The target is a phasin protein from Actinomycetota, possibly a single domain of it.

Target sequence: MNSTELAPLGGAFSSNGLAQMSGSMQRQAGREIERVQAQALVADTREQGRALLTNTALQNVGALSALEQHLIQVAPIGEARYKHIVDAYAMGAAQAIQRW

Starting minibinder sequence: SVAEEIAEALEEYGEENPDAEVLDVIRDLVESLKAQSELEDAYLDLQESGGSEESLRKLREAFDRVREVLRRRRRRAQ

Modelled complex:
């Protein structure tokens, strides 16, 4: 909730008091609309970010797996380490996606 | 993050093995992993700030960088 003042103008005039009450209701409605719009923007941004992170993670897992296969062929002694690194990446990426 | 740690390790491997035939793949991975780490960090900042305009702007900048990385990889795959 944006911190905006609630300034009920205690008017002594019936016509001016009604106008000020109507203006106060208009300002409160405007703040509520802006709050709802901000919440929608955040939710939309999270959905876009989740899709983008997922796409990136899937492509990176694929590329890392291909690199792992290459490294096993040229430096087989490190096979267990390469597999562990790829698994650690996949686990971390899945956790990051879940936190979105 | 794990993505940043792996990017740093791959960067070091590429420097130690400059004639490796997979250097282009390593460079693309490093770029993509660093962009992913930046996106993850920007999202955490958004959560901690409760959705401030500054944190949303930073997150959009991270989106743009990740989209650019993905676009370049798709173009190279063609």
């Amino acid at each position: 909730m944006n911190s905006t003042e609630l300034a009920p103008l205690g008017g002594a005039f019936s016509s001016n008091g009604l106008a000020q009450m109507s203006g106060s209701m208009q300002r409160q409605a405007g703040r509520e609309i802006e709050r709802v719009q901000a919440q929608a923007l955040v939710a939309d941004t999270r959905e876009q970010g989740r899709a983008l992170l997922t796409n990136t993670a899937l492509q990176n897992v694929g590329a890392l797996s291909a690199l792992e296969q290459h490294l096993i062929q040229v430096a087989p002694i490190g096979e267990a380490r390469y597999k562990h690194i790829v698994d650690a990446y996949a686990m971390g990426a899945a956790q990051a996606i879940q936190r979105w | 993050s794990v993505a940043e740690e792996i990017a740093e390790a791959l960067e070091e491997y590429g420097e130690e093995n400059p004639d490796a035939e997979v250097l282009d793949v390593i460079r693309d991975l490093v770029e993509s992993l660093k962009a992913q780490s930046e996106l993850e960090d920007a999202y955490l900042d958004l959560q901690e700030s409760g959705g401030s305009e500054e944190s949303l702007r930073k997150l959009r900048e991270a989106f743009d960088r990740v989209r650019e990385v993905l676009r370049r990889r798709r173009r190279r795959a063609q």

All structures and binding outcomes described here come from computational prediction, and none has been measured experimentally.

The first design carries Val2Ile and performs on a par in silico with the template, the best design so far and at this point the starting sequence. Val2, in the binder's first helix, only grazes the target's Ala88 and Tyr89, whereas the longer isoleucine packs against both. Binder Glu21 also gains a hydrogen bond to target His70. The added contacts bring no predicted benefit, and the swap is not kept.

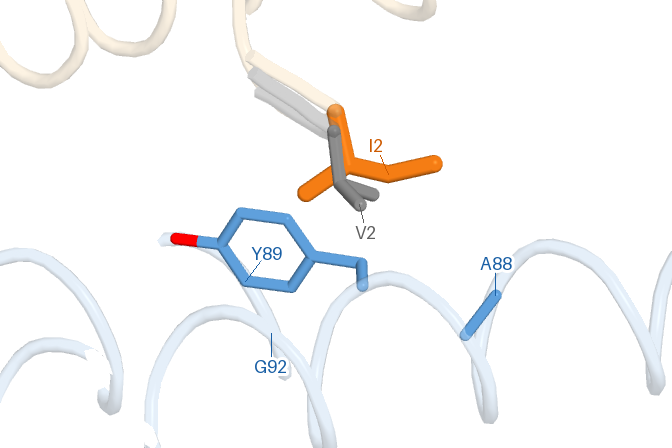
Val2Ile beside target Ala88, Tyr89 and Gly92, with the old side chain in gray, the new one in orange and target residues in blue. These views use one predicted model apiece and draw its polar contacts as dashes; only those that persist from model to model count as bonds in the text.

Ile26Ala underperforms the template in silico by a wide margin. Ile26, in the binder's second helix, rests on target Leu67, while alanine makes no lasting contact with the target. Binder Leu10 now meets Leu67, but this apparently cannot make up for the lost hydrophobic bulk.

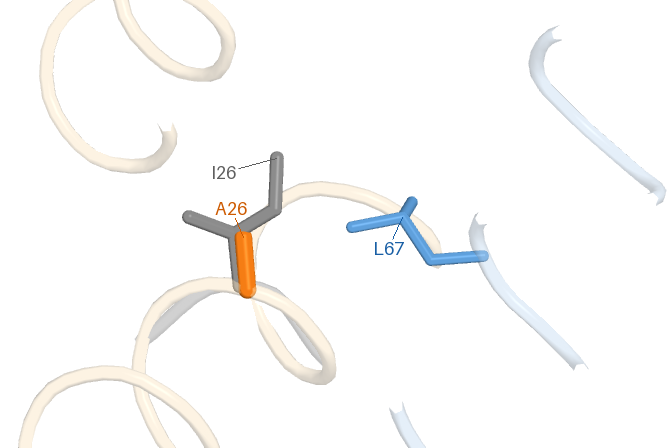
Ile26Ala with target Leu67.

Arg60Lys leaves performance in silico essentially unchanged. Arg60, in the binder's third helix, just brushes target Leu41, and lysine keeps the positive charge without any persistent target contact. The position seems peripheral, and arginine stays.

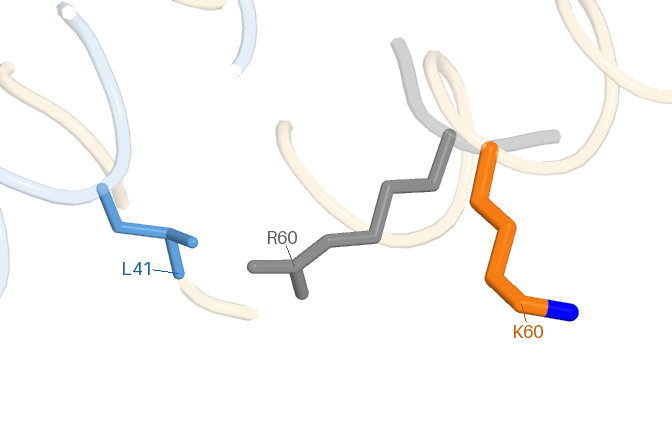
Arg60Lys with target Leu41.

With Leu33Lys, the design severely underperforms in silico. Leu33, in the second helix, packs against the ring of target Tyr89, and with lysine there the complex can no longer be modelled with confidence. A likely cause is the cost of burying a charge where a nonpolar side chain sat.

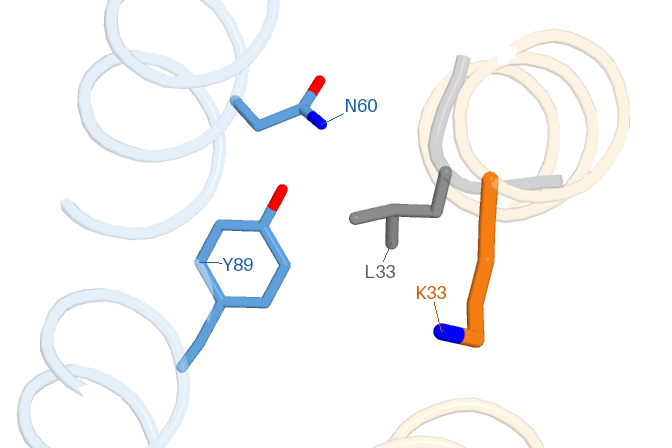
Leu33Lys with target Asn60 and Tyr89.

Ser32Glu also underperforms heavily in silico. The small hydroxyl side chain of the binder's Ser32 forms a hydrogen bond with target Asn60, whereas the glutamate design has no reliable predicted binding mode. Glutamate can accept hydrogen bonds, but it is probably too long, or too costly to strip of water, for this site.

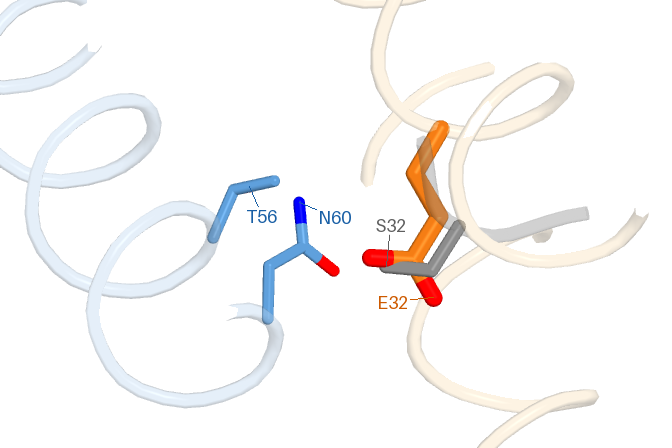
Ser32Glu with target Thr56 and Asn60.

The Tyr13Phe design underperforms the template in silico. Both rings pack on target Leu71 from the first helix, so removing the hydroxyl preserves the direct contact. The surroundings shift, however: binder Ile26 leaves target Leu67, binder Val25 and Leu29 move onto it, and binder Val2 reaches target Gly92. These changes offer no clear explanation for the decline.

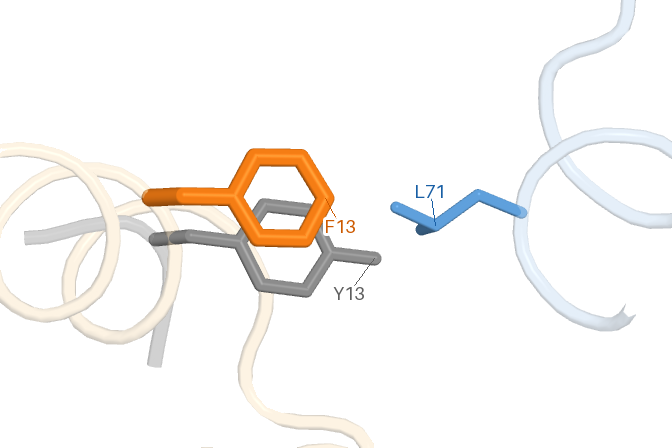
Tyr13Phe with target Leu71.

Leu29Gly underperforms in silico, and the drop is large. From the second helix, Leu29 covers the target's Asn60, Ala63 and Leu64, while the glycine design cannot be placed on the target with any certainty. Glycine removes the whole side chain and tends to destabilize helices, and either effect could contribute.

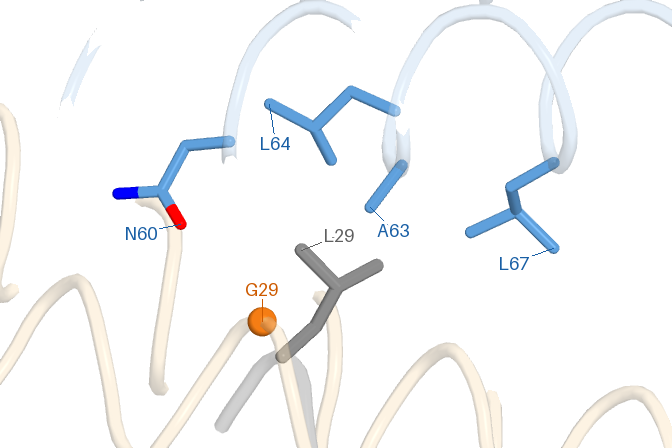
Leu29Gly with target Asn60, Ala63, Leu64 and Leu67.

Ile6Val outperforms the template in silico. Ile6, in the first helix, packs on target Ile85 and Tyr89. Valine, though one carbon smaller, retains both and adds target Leu64, and binder Leu33 gains contact with target Asn60. The shorter branched side chain may let the helix settle more snugly into this hydrophobic patch. This design becomes the template.

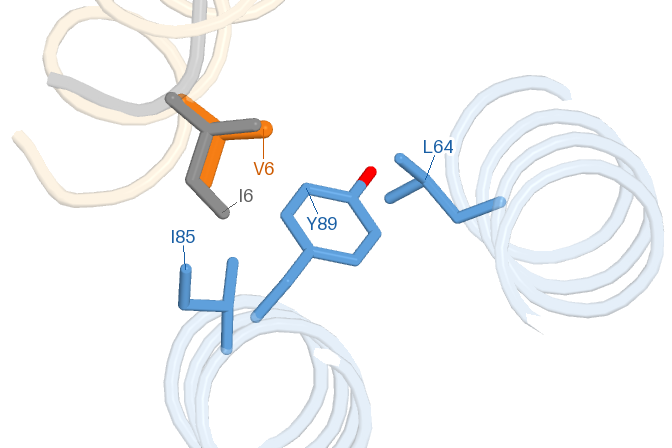
Ile6Val with target Leu64, Ile85 and Tyr89.

Val6Met greatly underperforms the new template in silico. Methionine holds on to the target's Leu64 and Ile85 but loses Tyr89. It is as nonpolar as the site seems to require, so its long, flexible shape is the more probable fault.

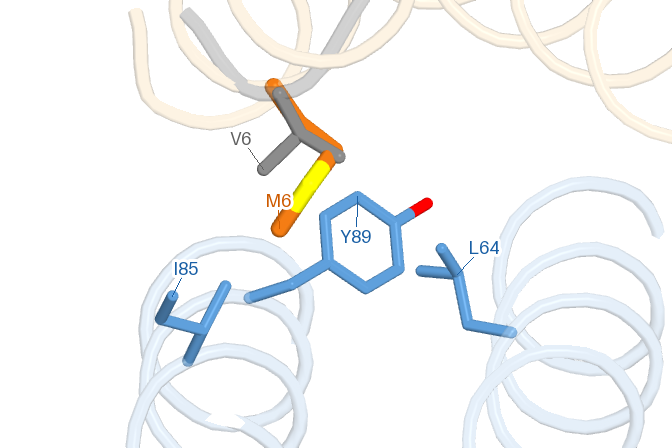
Val6Met with target Leu64, Ile85 and Tyr89.

For Val6Ala, the result in silico is again marked underperformance. Alanine keeps only target Tyr89, giving up Leu64 and Ile85. Farther away, binder Val22 parts from target His70 and binder Glu40 from target Ala96. The four residues tried at position 6 suggest a narrow size preference, with valine filling the space best, so valine is retained.

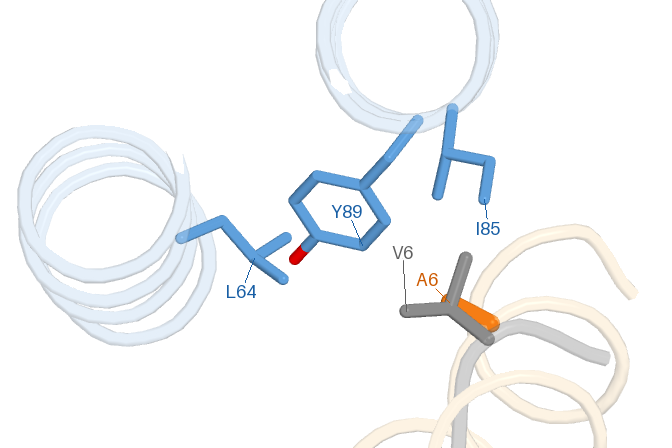
Val6Ala with target Leu64, Ile85 and Tyr89.

Leu29Val underperforms in silico. In the current template, Leu29 packs on target Ala63 and Leu64, but valine reaches only Leu64. The penalty is milder than it was for glycine, consistent with a site that needs the reach of leucine and gets part of it from valine.

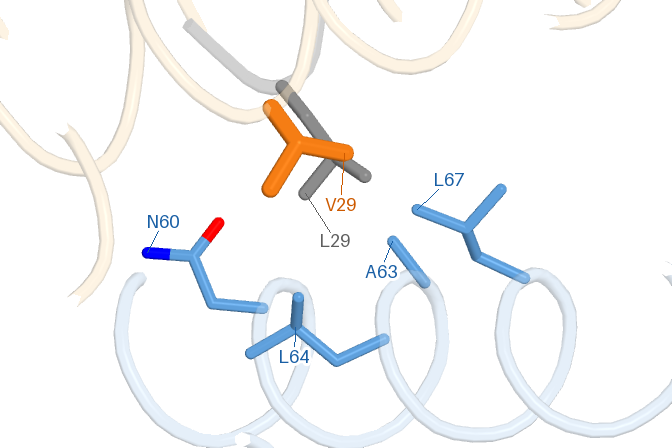
Leu29Val with target Asn60, Ala63, Leu64 and Leu67.

The design with Tyr43Gly outperforms the template in silico. Tyr43, in the second helix, packs on the target's Arg46 and Trp100 and forms hydrogen bonds with Arg46 and with the backbone of Arg99 and Trp100. Glycine gives all this up for a glancing contact with Trp100. In exchange, binder Leu39 gains a backbone hydrogen bond to Trp100, and binder Glu40 packs on target Leu53. Despite its many contacts, the bulky ring may have hindered a close fit against the target's C-terminal tail. The swap joins Ile6Val in the template.

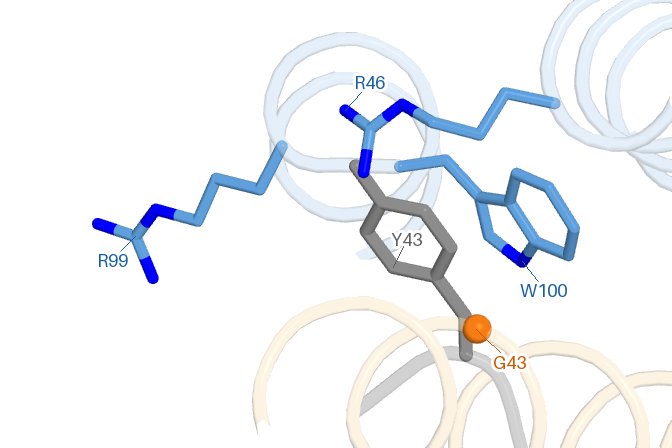
Tyr43Gly with target Arg46, Arg99 and Trp100.

Leu39Ser substantially underperforms this template in silico. Besides making its backbone hydrogen bond, Leu39 in the second helix lies against the target's Leu52, Leu53 and Trp100. With serine, no dependable arrangement of the complex emerges, presumably because a small polar side chain cannot fill this hydrophobic cluster.

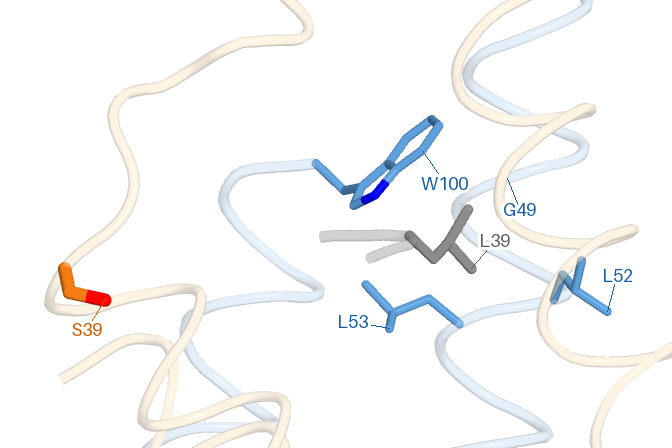
Leu39Ser, laid onto the template's pose, with target Gly49, Leu52, Leu53 and Trp100.

Tyr13Ala roughly matches the template in silico. Alanine loses the ring's contact with target Leu71. Binder Leu29 takes over from Val22 on target Leu67, and binder Leu56 meets target Thr45, while the two contacts gained with Tyr43Gly lapse. The Leu71 contact thus looks dispensable, although it remains unclear why alanine is tolerated when phenylalanine, on an earlier template, was not. Tyrosine stays.

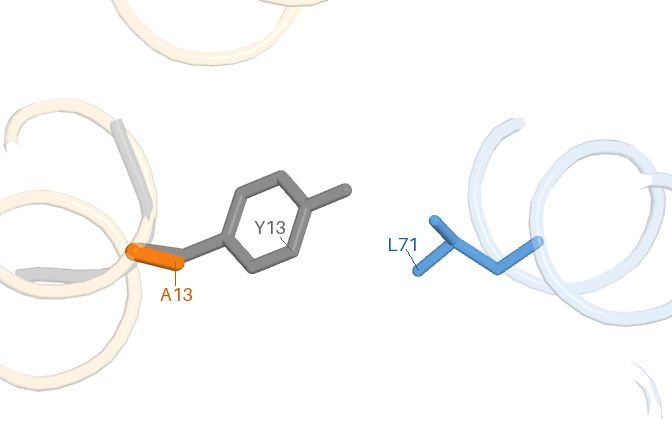
Tyr13Ala with target Leu71.

Val66Ile makes no appreciable difference in silico. Either residue packs on target Leu52 and Thr56 from the third helix, so the site appears to have room for the extra carbon without rewarding it. The template is unchanged.

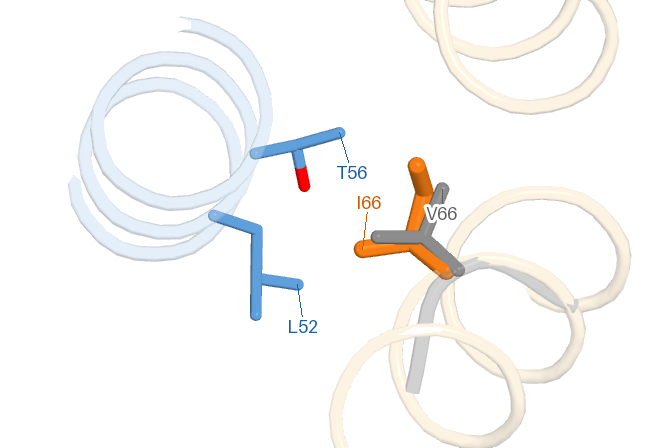
Val66Ile with target Leu52 and Thr56.

With Val22Leu, performance in silico is about level with the template. Leucine, in the second helix, touches the same target residues as valine, Leu67 and His70, while binder Leu39 loses its backbone hydrogen bond to target Trp100. Either aliphatic side chain seems adequate, and the swap is not adopted.

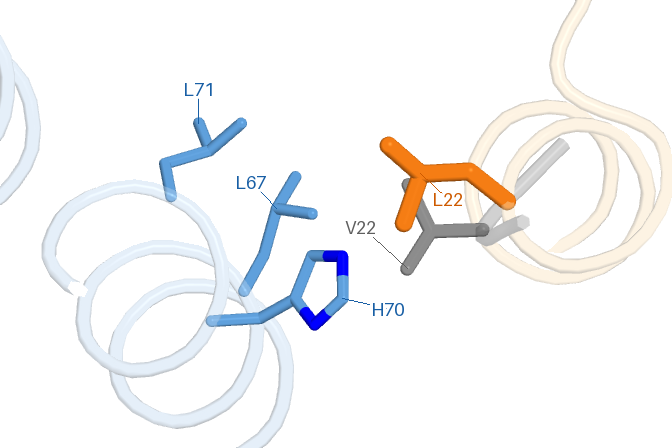
Val22Leu with target Leu67, His70 and Leu71.

Phe63Met outperforms the template in silico. From the third helix, Phe63 packs on the target's Thr45, Gln48, Gly49, Leu52 and Trp100, and methionine keeps all of these except Trp100. Binder Leu56 gains contacts with target Leu41 and Val42, and binder Gln36 with target Thr56, although the contacts gained with Tyr43Gly disappear. A flexible side chain may follow the shallow surface around Gly49 better than a rigid ring, letting the third helix lie closer. The swap is carried forward.

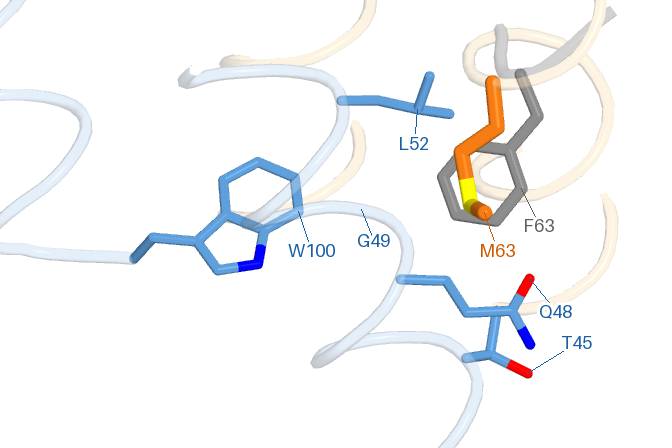
Phe63Met with target Thr45, Gln48, Gly49, Leu52 and Trp100.

The best design overall is therefore Ile6Val+Tyr43Gly+Phe63Met. It outperforms the starting design in silico by a large margin, and its interface is predicted with confidence.

Final sequence: SVAEEVAEALEEYGEENPDAEVLDVIRDLVESLKAQSELEDAGLDLQESGGSEESLRKLREAMDRVREVLRRRRRRAQ

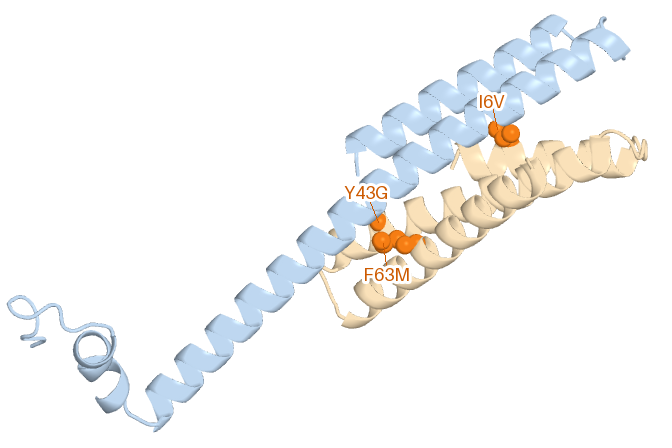
The whole final complex, with the target in pale blue, the binder in pale orange and the side chains that differ from the start as orange spheres.

Against this target, the predictions favor a helical binder with closely fitted nonpolar side chains. Binder position 6 prefers valine against target Leu64, Ile85 and Tyr89, and position 29 prefers leucine against target Ala63, Leu64 and Leu67. Leucine also suits position 33, on target Tyr89, and position 39, among target Leu52, Leu53 and Trp100. Isoleucine is favored over alanine at position 26, even though it has no steady target contact in the final model. Methionine is preferred to phenylalanine at position 63, and glycine to tyrosine at position 43.

The polar center of the modelled interface is target Asn60, which forms hydrogen bonds with binder Ser32, Gln36 and Arg73. Binder Gln36 also bonds to target Tyr89, and binder Arg67 to target Gln48. Of these binder residues only Ser32 was varied, and the small, neutral serine is strongly favored over glutamate. Binder positions 2, 22, 60 and 66 tolerate the conservative swaps tried, and position 13 accepts alanine.

The predictions argue against glutamate at binder position 32, lysine at 33, serine at 39, phenylalanine at 13, shortened side chains at 26 and 29, and either methionine or alanine at 6. They also argue against adding bulk merely to gain contacts, since the favored swaps at 6, 43 and 63 each make a side chain smaller, and the fit appears to matter more than the number of target residues it touches.